Tuning a nanobody against a response regulator

The starting design is a 122-residue nanobody modelled against a response regulator transcription factor from Pseudomonadota. All structures and outcomes here are computed predictions, untested by experiment.

Target sequence: MKPQAQLTERETEVLRLLVRGFTVNEISAQLNRTKQTISTQKKSAMSKLNARNDFELLQCAQSLGLVS

Starting binder sequence: QVQLVESGGGSAQPGGSLRLSCAVSGSISSRNLMGWFRQAPGKQRELVARINSSGSYTNYADSVKGRFTISRDNGWNTVYLQSNSLKPEDSAVYYCNVLSYDARSDKFYTYWGQGTQVTVSS

Modelled complex:
């Protein structure tokens, strides 16, 4: 069975910074993307990881070894 | 290359038990989450239970907490769902799912089984 790509490169960037504790505003500034774009990418990552809220998103990322 | 083989579905009476198994063949990253989602007719697919490689992280749907237990055998890349105290509302197709993170490519991959029917008579 062929694997399906779950997150885009841009969504992964956003997730990585969220795991480090950056806010949407800080990520917006760092990546030079609008706050709306960052929020959309965060929501898309959450949906793809089946995380219902920020705490589940962090726990999921932590369990996969994304937390530094 | 990677295949998920589900087993253990079937029919049960209310209050009964079933044990679902999902064996992963092929090579996947050690950084993974294994678990089950379920979908009843006319409803959206929902998370039932999920467990990471070490077993240190588990996540259960509120509706199954205390009744279902997820576990895994690291040597066989097999995940189990012990489903006790079954209710008619647990009737659904149960899908095995693996979410893996490949640190080399920095990519996430998901894998789905074909599904196994669980039917709890009313």

Numbering runs sequentially along each chain, not by an antibody scheme. The binder's CDR1 and CDR2 loops sit against target helices carrying L49, C60, S63 and L64. CDR3 covers several target leucines and pairs its backbone with the target strand at Q4. Each mutant is made from the best design so far and compared with it.

What is the expected binding outcome of L33P with Y109H, where binder L33 touches target C60 and L64, and binder Y109 touches target P3? Probably diminished binding. No reliable placement emerges, though proline may distort the CDR1 backbone.

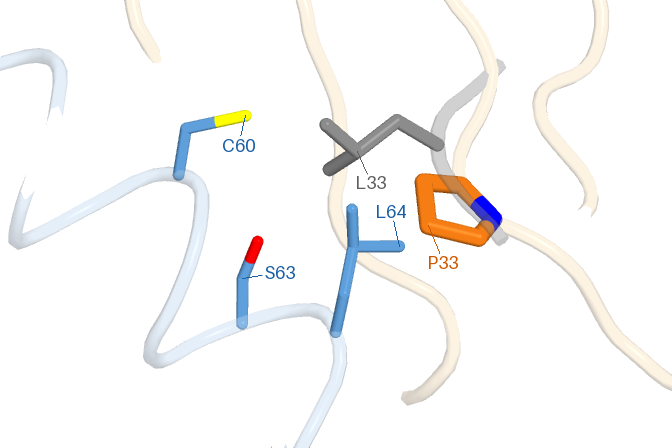
L33P is overlaid on the earlier pose near target C60, S63 and L64, with the old side chain gray, the new one orange and target residues blue. Only one of the repeated predictions is pictured each time, with dashes for its possible hydrogen bonds; the description keeps to bonds found in a majority of the models.

Are L99D and Y109L predicted to strengthen binding, given that L99 lies against target L49 and L64, and Y109 against target P3? No, binding gets weaker. The pose is uncertain, but burying a charge between leucines is probably costly.

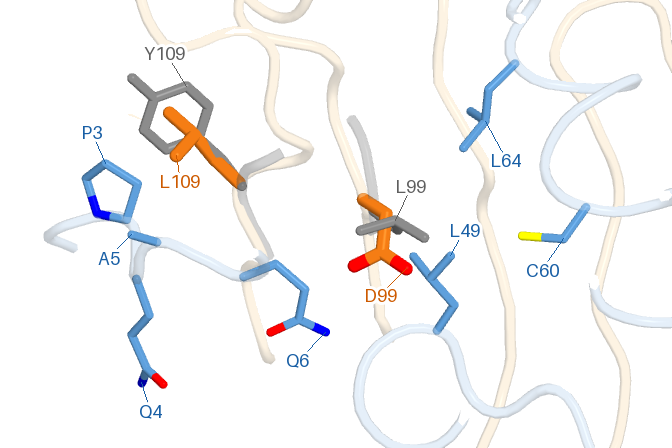
L99D and Y109L are overlaid on the earlier pose near target P3, L49 and L64.

Binder R31 touches target L64 and hydrogen-bonds to the target's G65 backbone, while binder L33 meets target C60 and L64. Do R31K and L33I improve predicted binding? No, they are roughly neutral, and the starting design stays. K31 loses the hydrogen bond, I33 adds contact with target S63, and binder N52 hydrogen-bonds to that serine, so gains and losses may cancel.

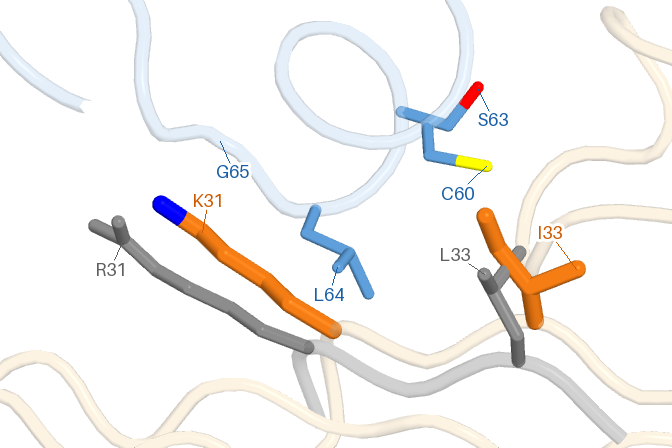
R31K and L33I appear with target C60, S63, L64 and G65.

Do L33W and Y109R, replacing side chains that touch target C60 and L64 and target P3 respectively, weaken the modelled interaction? Yes, they weaken it. No dependable structure shows why, although tryptophan may crowd the helix.

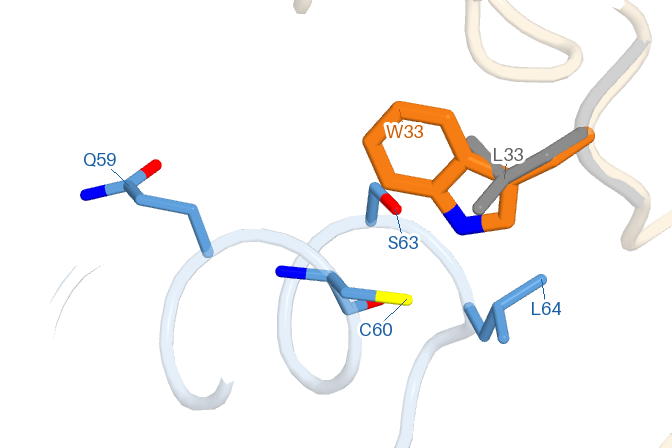
L33W is overlaid on the earlier pose near target Q59, C60, S63 and L64.

In CDR3, D106 forms a salt bridge with target R16, and Y109 rests on target P3. What is expected of D106N with Y109L? Probably diminished binding. The new contacts are unresolved; losing either the charge or the aromatic ring could be responsible.

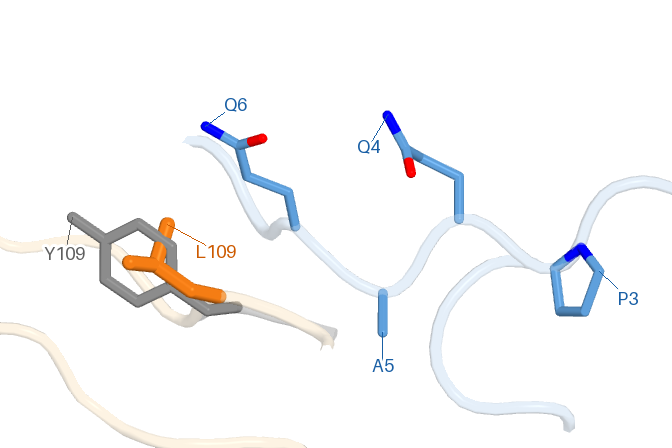
Y109L appears with target P3, Q4, A5 and Q6.

Y57 in CDR2 touches target Q59 and S63, while Y101 in CDR3 hydrogen-bonds to target R16 and touches target L64 and L66. Do Y57K and Y101F strengthen computed binding? No, it gets weaker. One edit removes a ring and the other a hydroxyl, but without a settled pose the cause is unclear.

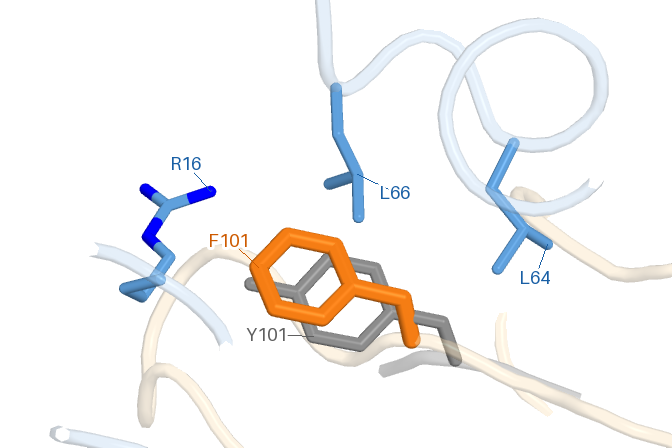
Y101F appears with target R16, L64 and L66.

Do L33V and N52T improve predicted binding, where L33 meets target C60 and L64, and N52 in CDR2 meets target S63? No, they make it worse. The placement is uncertain, but these compact, branched side chains may reach the helix less well.

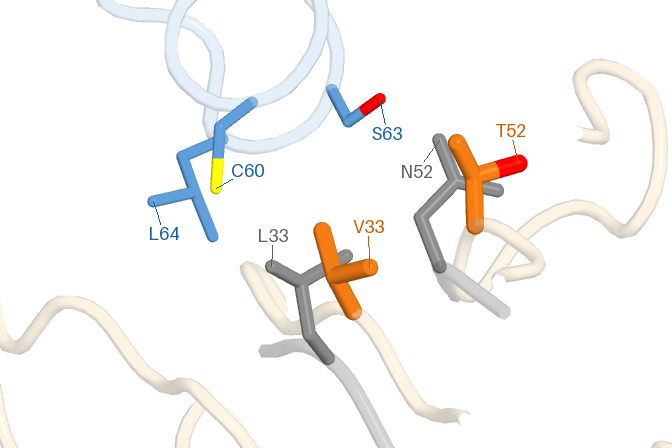
L33V and N52T appear with target C60, S63 and L64.

Binder Y101 contacts target R16, L64 and L66, and binder Y109 contacts target P3. Are Y101M and Y109L expected to weaken the interaction? Yes, they weaken it. Both trade a ring for an aliphatic side chain, but no trustworthy contacts are available to explain the loss.

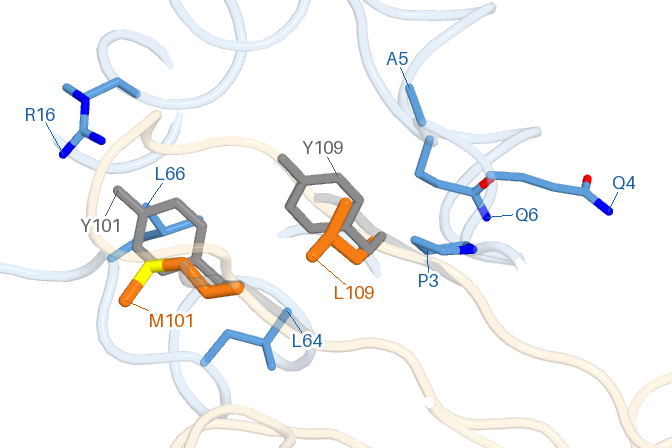
Y101M and Y109L are overlaid on the earlier pose near target P3, R16, L64 and L66.

What is the expected outcome of L33F with N59Y, where L33 touches target C60 and L64, and N59 in CDR2 only grazes target R52 and E56? Probably diminished binding. The mutant finds no clear position, perhaps because one or both rings lack room.

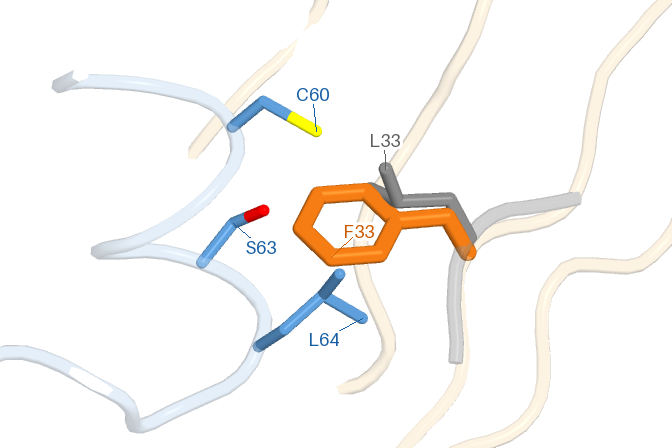
L33F is overlaid on the earlier pose near target C60, S63 and L64.

Binder R31 contacts target L64 and G65, while T110 in CDR3 pairs its backbone with target Q4. Do R31K and T110S strengthen predicted binding? Yes, and this mutant becomes the best design so far. K31 keeps only the contact with target L64, while S110 retains the pairing and also touches target Q6. Binder N52 and N59 gain hydrogen bonds to target S63 and R52 respectively. The loops may settle more snugly, though neither edit can be credited alone.

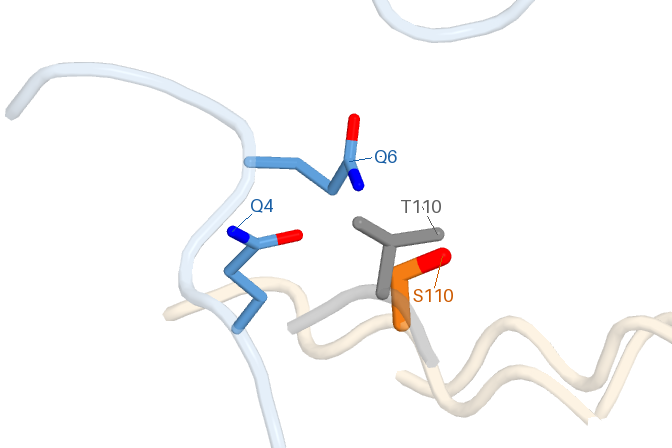
T110S appears with target Q4 and Q6.

With R31K and T110S carried forward, binder L99 still touches target L49 and L64, and binder Y109 meets target P3 and A5. Do L99D and Y109L improve modelled binding here? No, they make it much worse. No firm pose results, and aspartate presumably still suits the oily surroundings poorly.

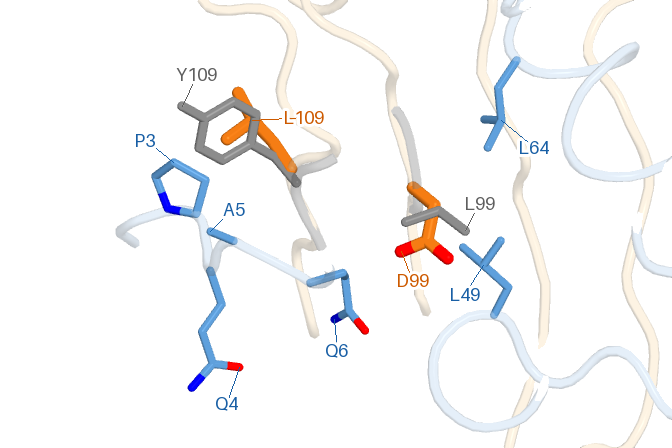
L99D and Y109L are overlaid on the earlier pose near target P3, A5, L49 and L64.

R50 in CDR2 hydrogen-bonds to the backbone of target L49 and N50. F108 in CDR3 pairs with target Q6 and nestles among target L7, T12, L15, L64 and L66. Do R50H and F108W weaken the predicted interaction? Yes, greatly. The geometry is unresolved, but histidine may fall short of the backbone, and tryptophan may overfill the pocket.

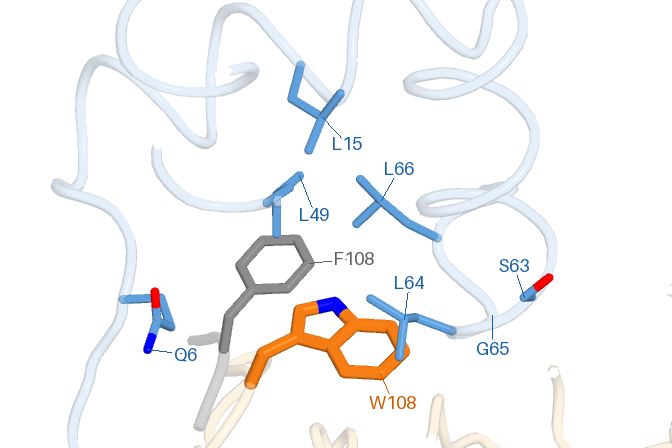
F108W is overlaid on the earlier pose near target Q6, L15, L49, L64 and L66.

What is expected of Y57K with F108R, where Y57 touches target Q59 and F108 fills that leucine-rich pocket? Probably much diminished binding. K57 makes no lasting contact. R108 hydrogen-bonds to the backbone of target L7 and L64, but sits among leucines and near target R16, where burial and charge repulsion likely outweigh those bonds. Binder L33 also loses target L64, and binder N52 loses target S63.

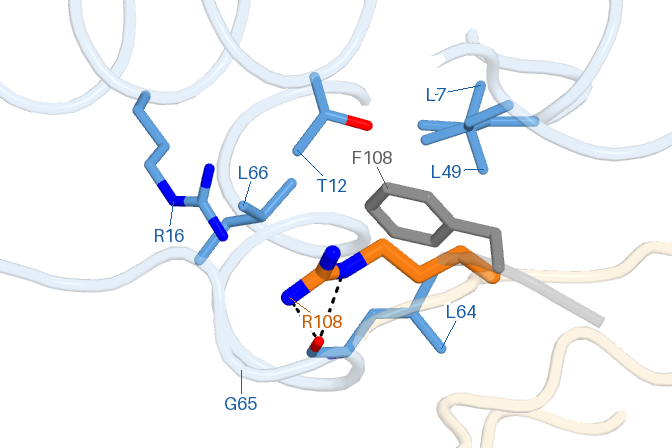
F108R appears with target L7, R16, L64 and L66.

Binder L33 now touches target C60, S63 and L64, while binder Y101 hydrogen-bonds to target R16 and touches target L66. Do L33I and Y101A strengthen computed binding? Yes, and both join the best design so far. I33 keeps the same neighbours, and A101 touches target L64. Binder D106 trades its salt bridge with target R16 for a hydrogen bond to target Q6, binder S105 pairs backbones with target V67, and binder Y57 reaches target F55, although binder N59 loses its bond to target R52. Removing the bulky ring may let CDR3 reseat, but neither edit is tested alone.

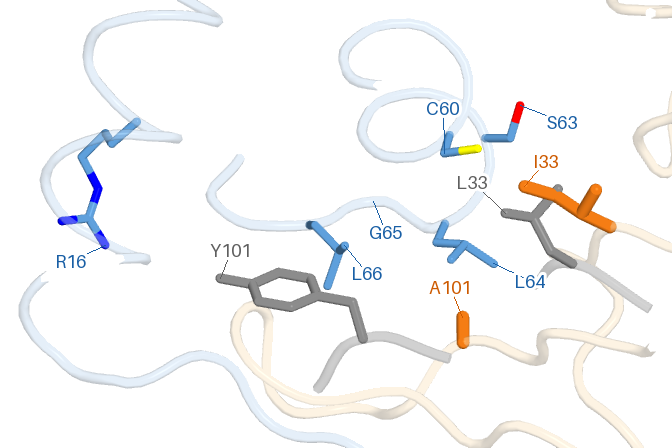
L33I and Y101A appear with target R16, C60, S63, L64 and L66.

In this design's CDR3, K107 lies along target Q4 and Q6, and Y109 along target P3 and Q4. Do K107S and Y109L improve predicted binding? No, they make it worse. S107 hydrogen-bonds to the backbone of target Q6 and L7, but L109 touches only target P3, and binder S105 loses its pairing with target V67. The new bonds may not repay the lost contact.

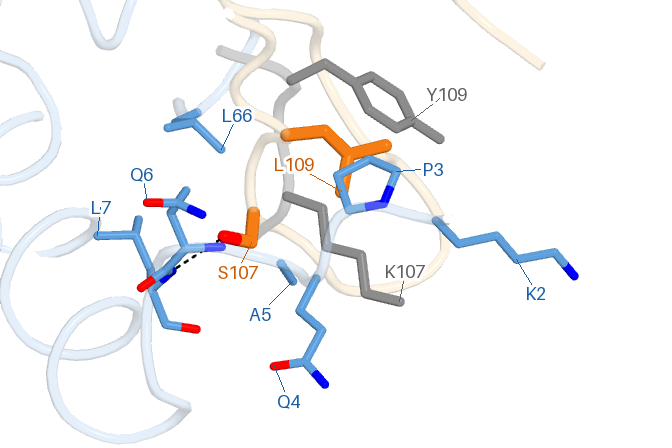
K107S and Y109L appear with target P3, Q4, Q6 and L7.

Do L99D and Y109L weaken the modelled interaction in this setting, where L99 touches target L49 and L64, and Y109 touches target P3 and Q4? Yes, severely. No reliable arrangement emerges; a buried charge and a lost ring are again plausible causes.

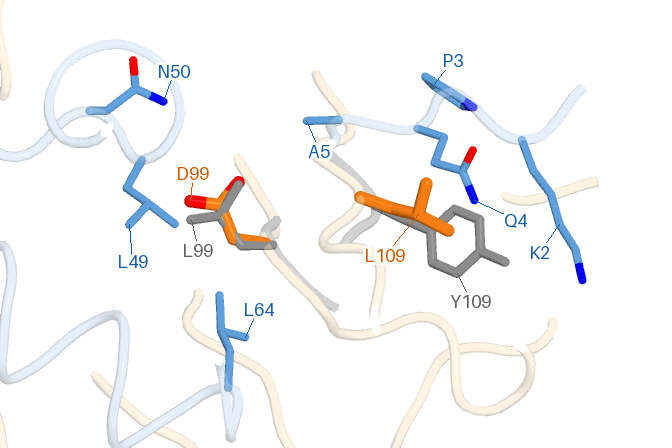
L99D and Y109L are overlaid on the earlier pose near target P3, Q4, L49 and L64.

What is the expected outcome of L99D with K107S, where L99 touches target L49 and L64, and K107 touches target Q4 and Q6? Probably much diminished binding. D99 keeps only target L64, and S107 only target Q6. K107S fares less badly alongside Y109L, which suggests that aspartate in the hydrophobic patch is the larger problem.

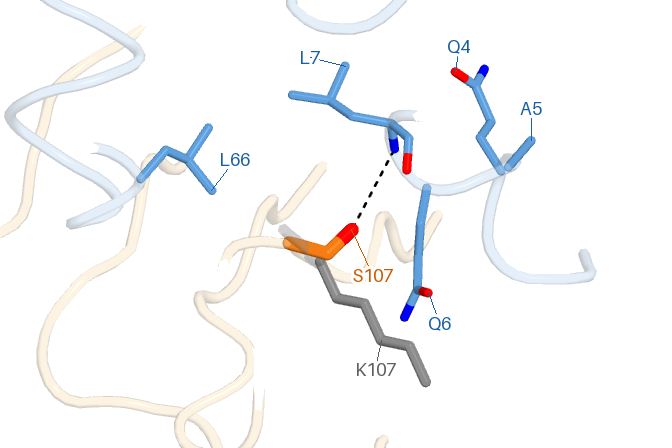
K107S appears with target Q4, A5, Q6 and L7.

Are K107R and Y109H predicted to strengthen binding, given that K107 meets target Q4 and Q6, and Y109 meets target P3 and Q4? No, binding gets much weaker. The pose is too uncertain to explain this, though a smaller, more polar ring may cover the proline poorly.

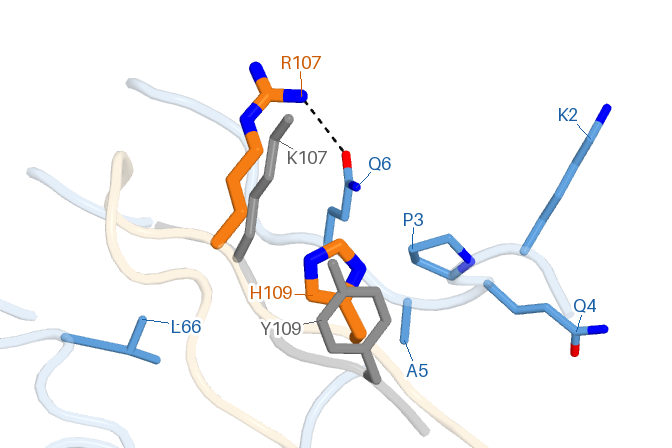
K107R and Y109H appear with target P3, Q4 and Q6.

The best design overall carries R31K, L33I, Y101A and T110S. It is predicted to bind far better than the start, with moderate confidence in its modelled interface.

Final binder sequence: QVQLVESGGGSAQPGGSLRLSCAVSGSISSKNIMGWFRQAPGKQRELVARINSSGSYTNYADSVKGRFTISRDNGWNTVYLQSNSLKPEDSAVYYCNVLSADARSDKFYSYWGQGTQVTVSS

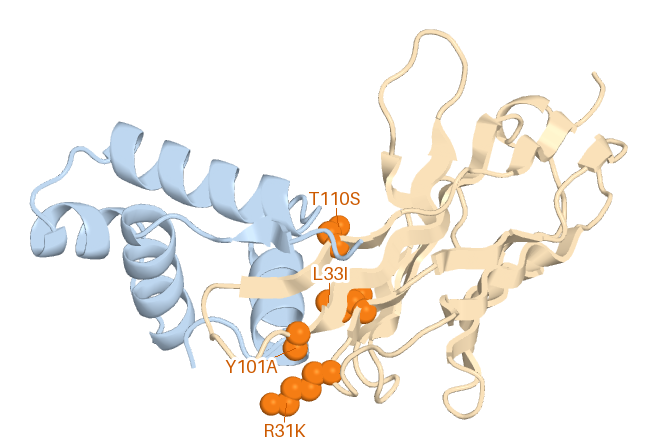
The whole final complex shows the target in pale blue, the binder in pale orange and the side chains that differ from the start as orange spheres.

The predictions favor a binder that covers the target's leucine patch with well-sized hydrophobic side chains: L99 against target L49 and L64, F108 against those and target L66, and isoleucine or leucine at position 33 against the helix bearing target C60. A small alanine suffices at binder position 101, and the best design does without a salt bridge to target R16.

Around that core, they favor CDR3 backbone pairing with target A5, L7 and V67, with binder K107 along target Q4 and Q6 and binder Y109 and Y111 over target P3. In CDR2, R50 hydrogen-bonds to the target backbone, polar N52 and N59 bond to target S63 and E56, and aromatic Y57 rests on target F55 and Q59.

They disfavor charge at binder positions 99 and 108, proline, valine or aromatic rings at 33, and replacement of Y57 with lysine or Y109 with histidine, leucine or arginine. Because every mutant carries paired edits, these preferences for single positions remain inferences.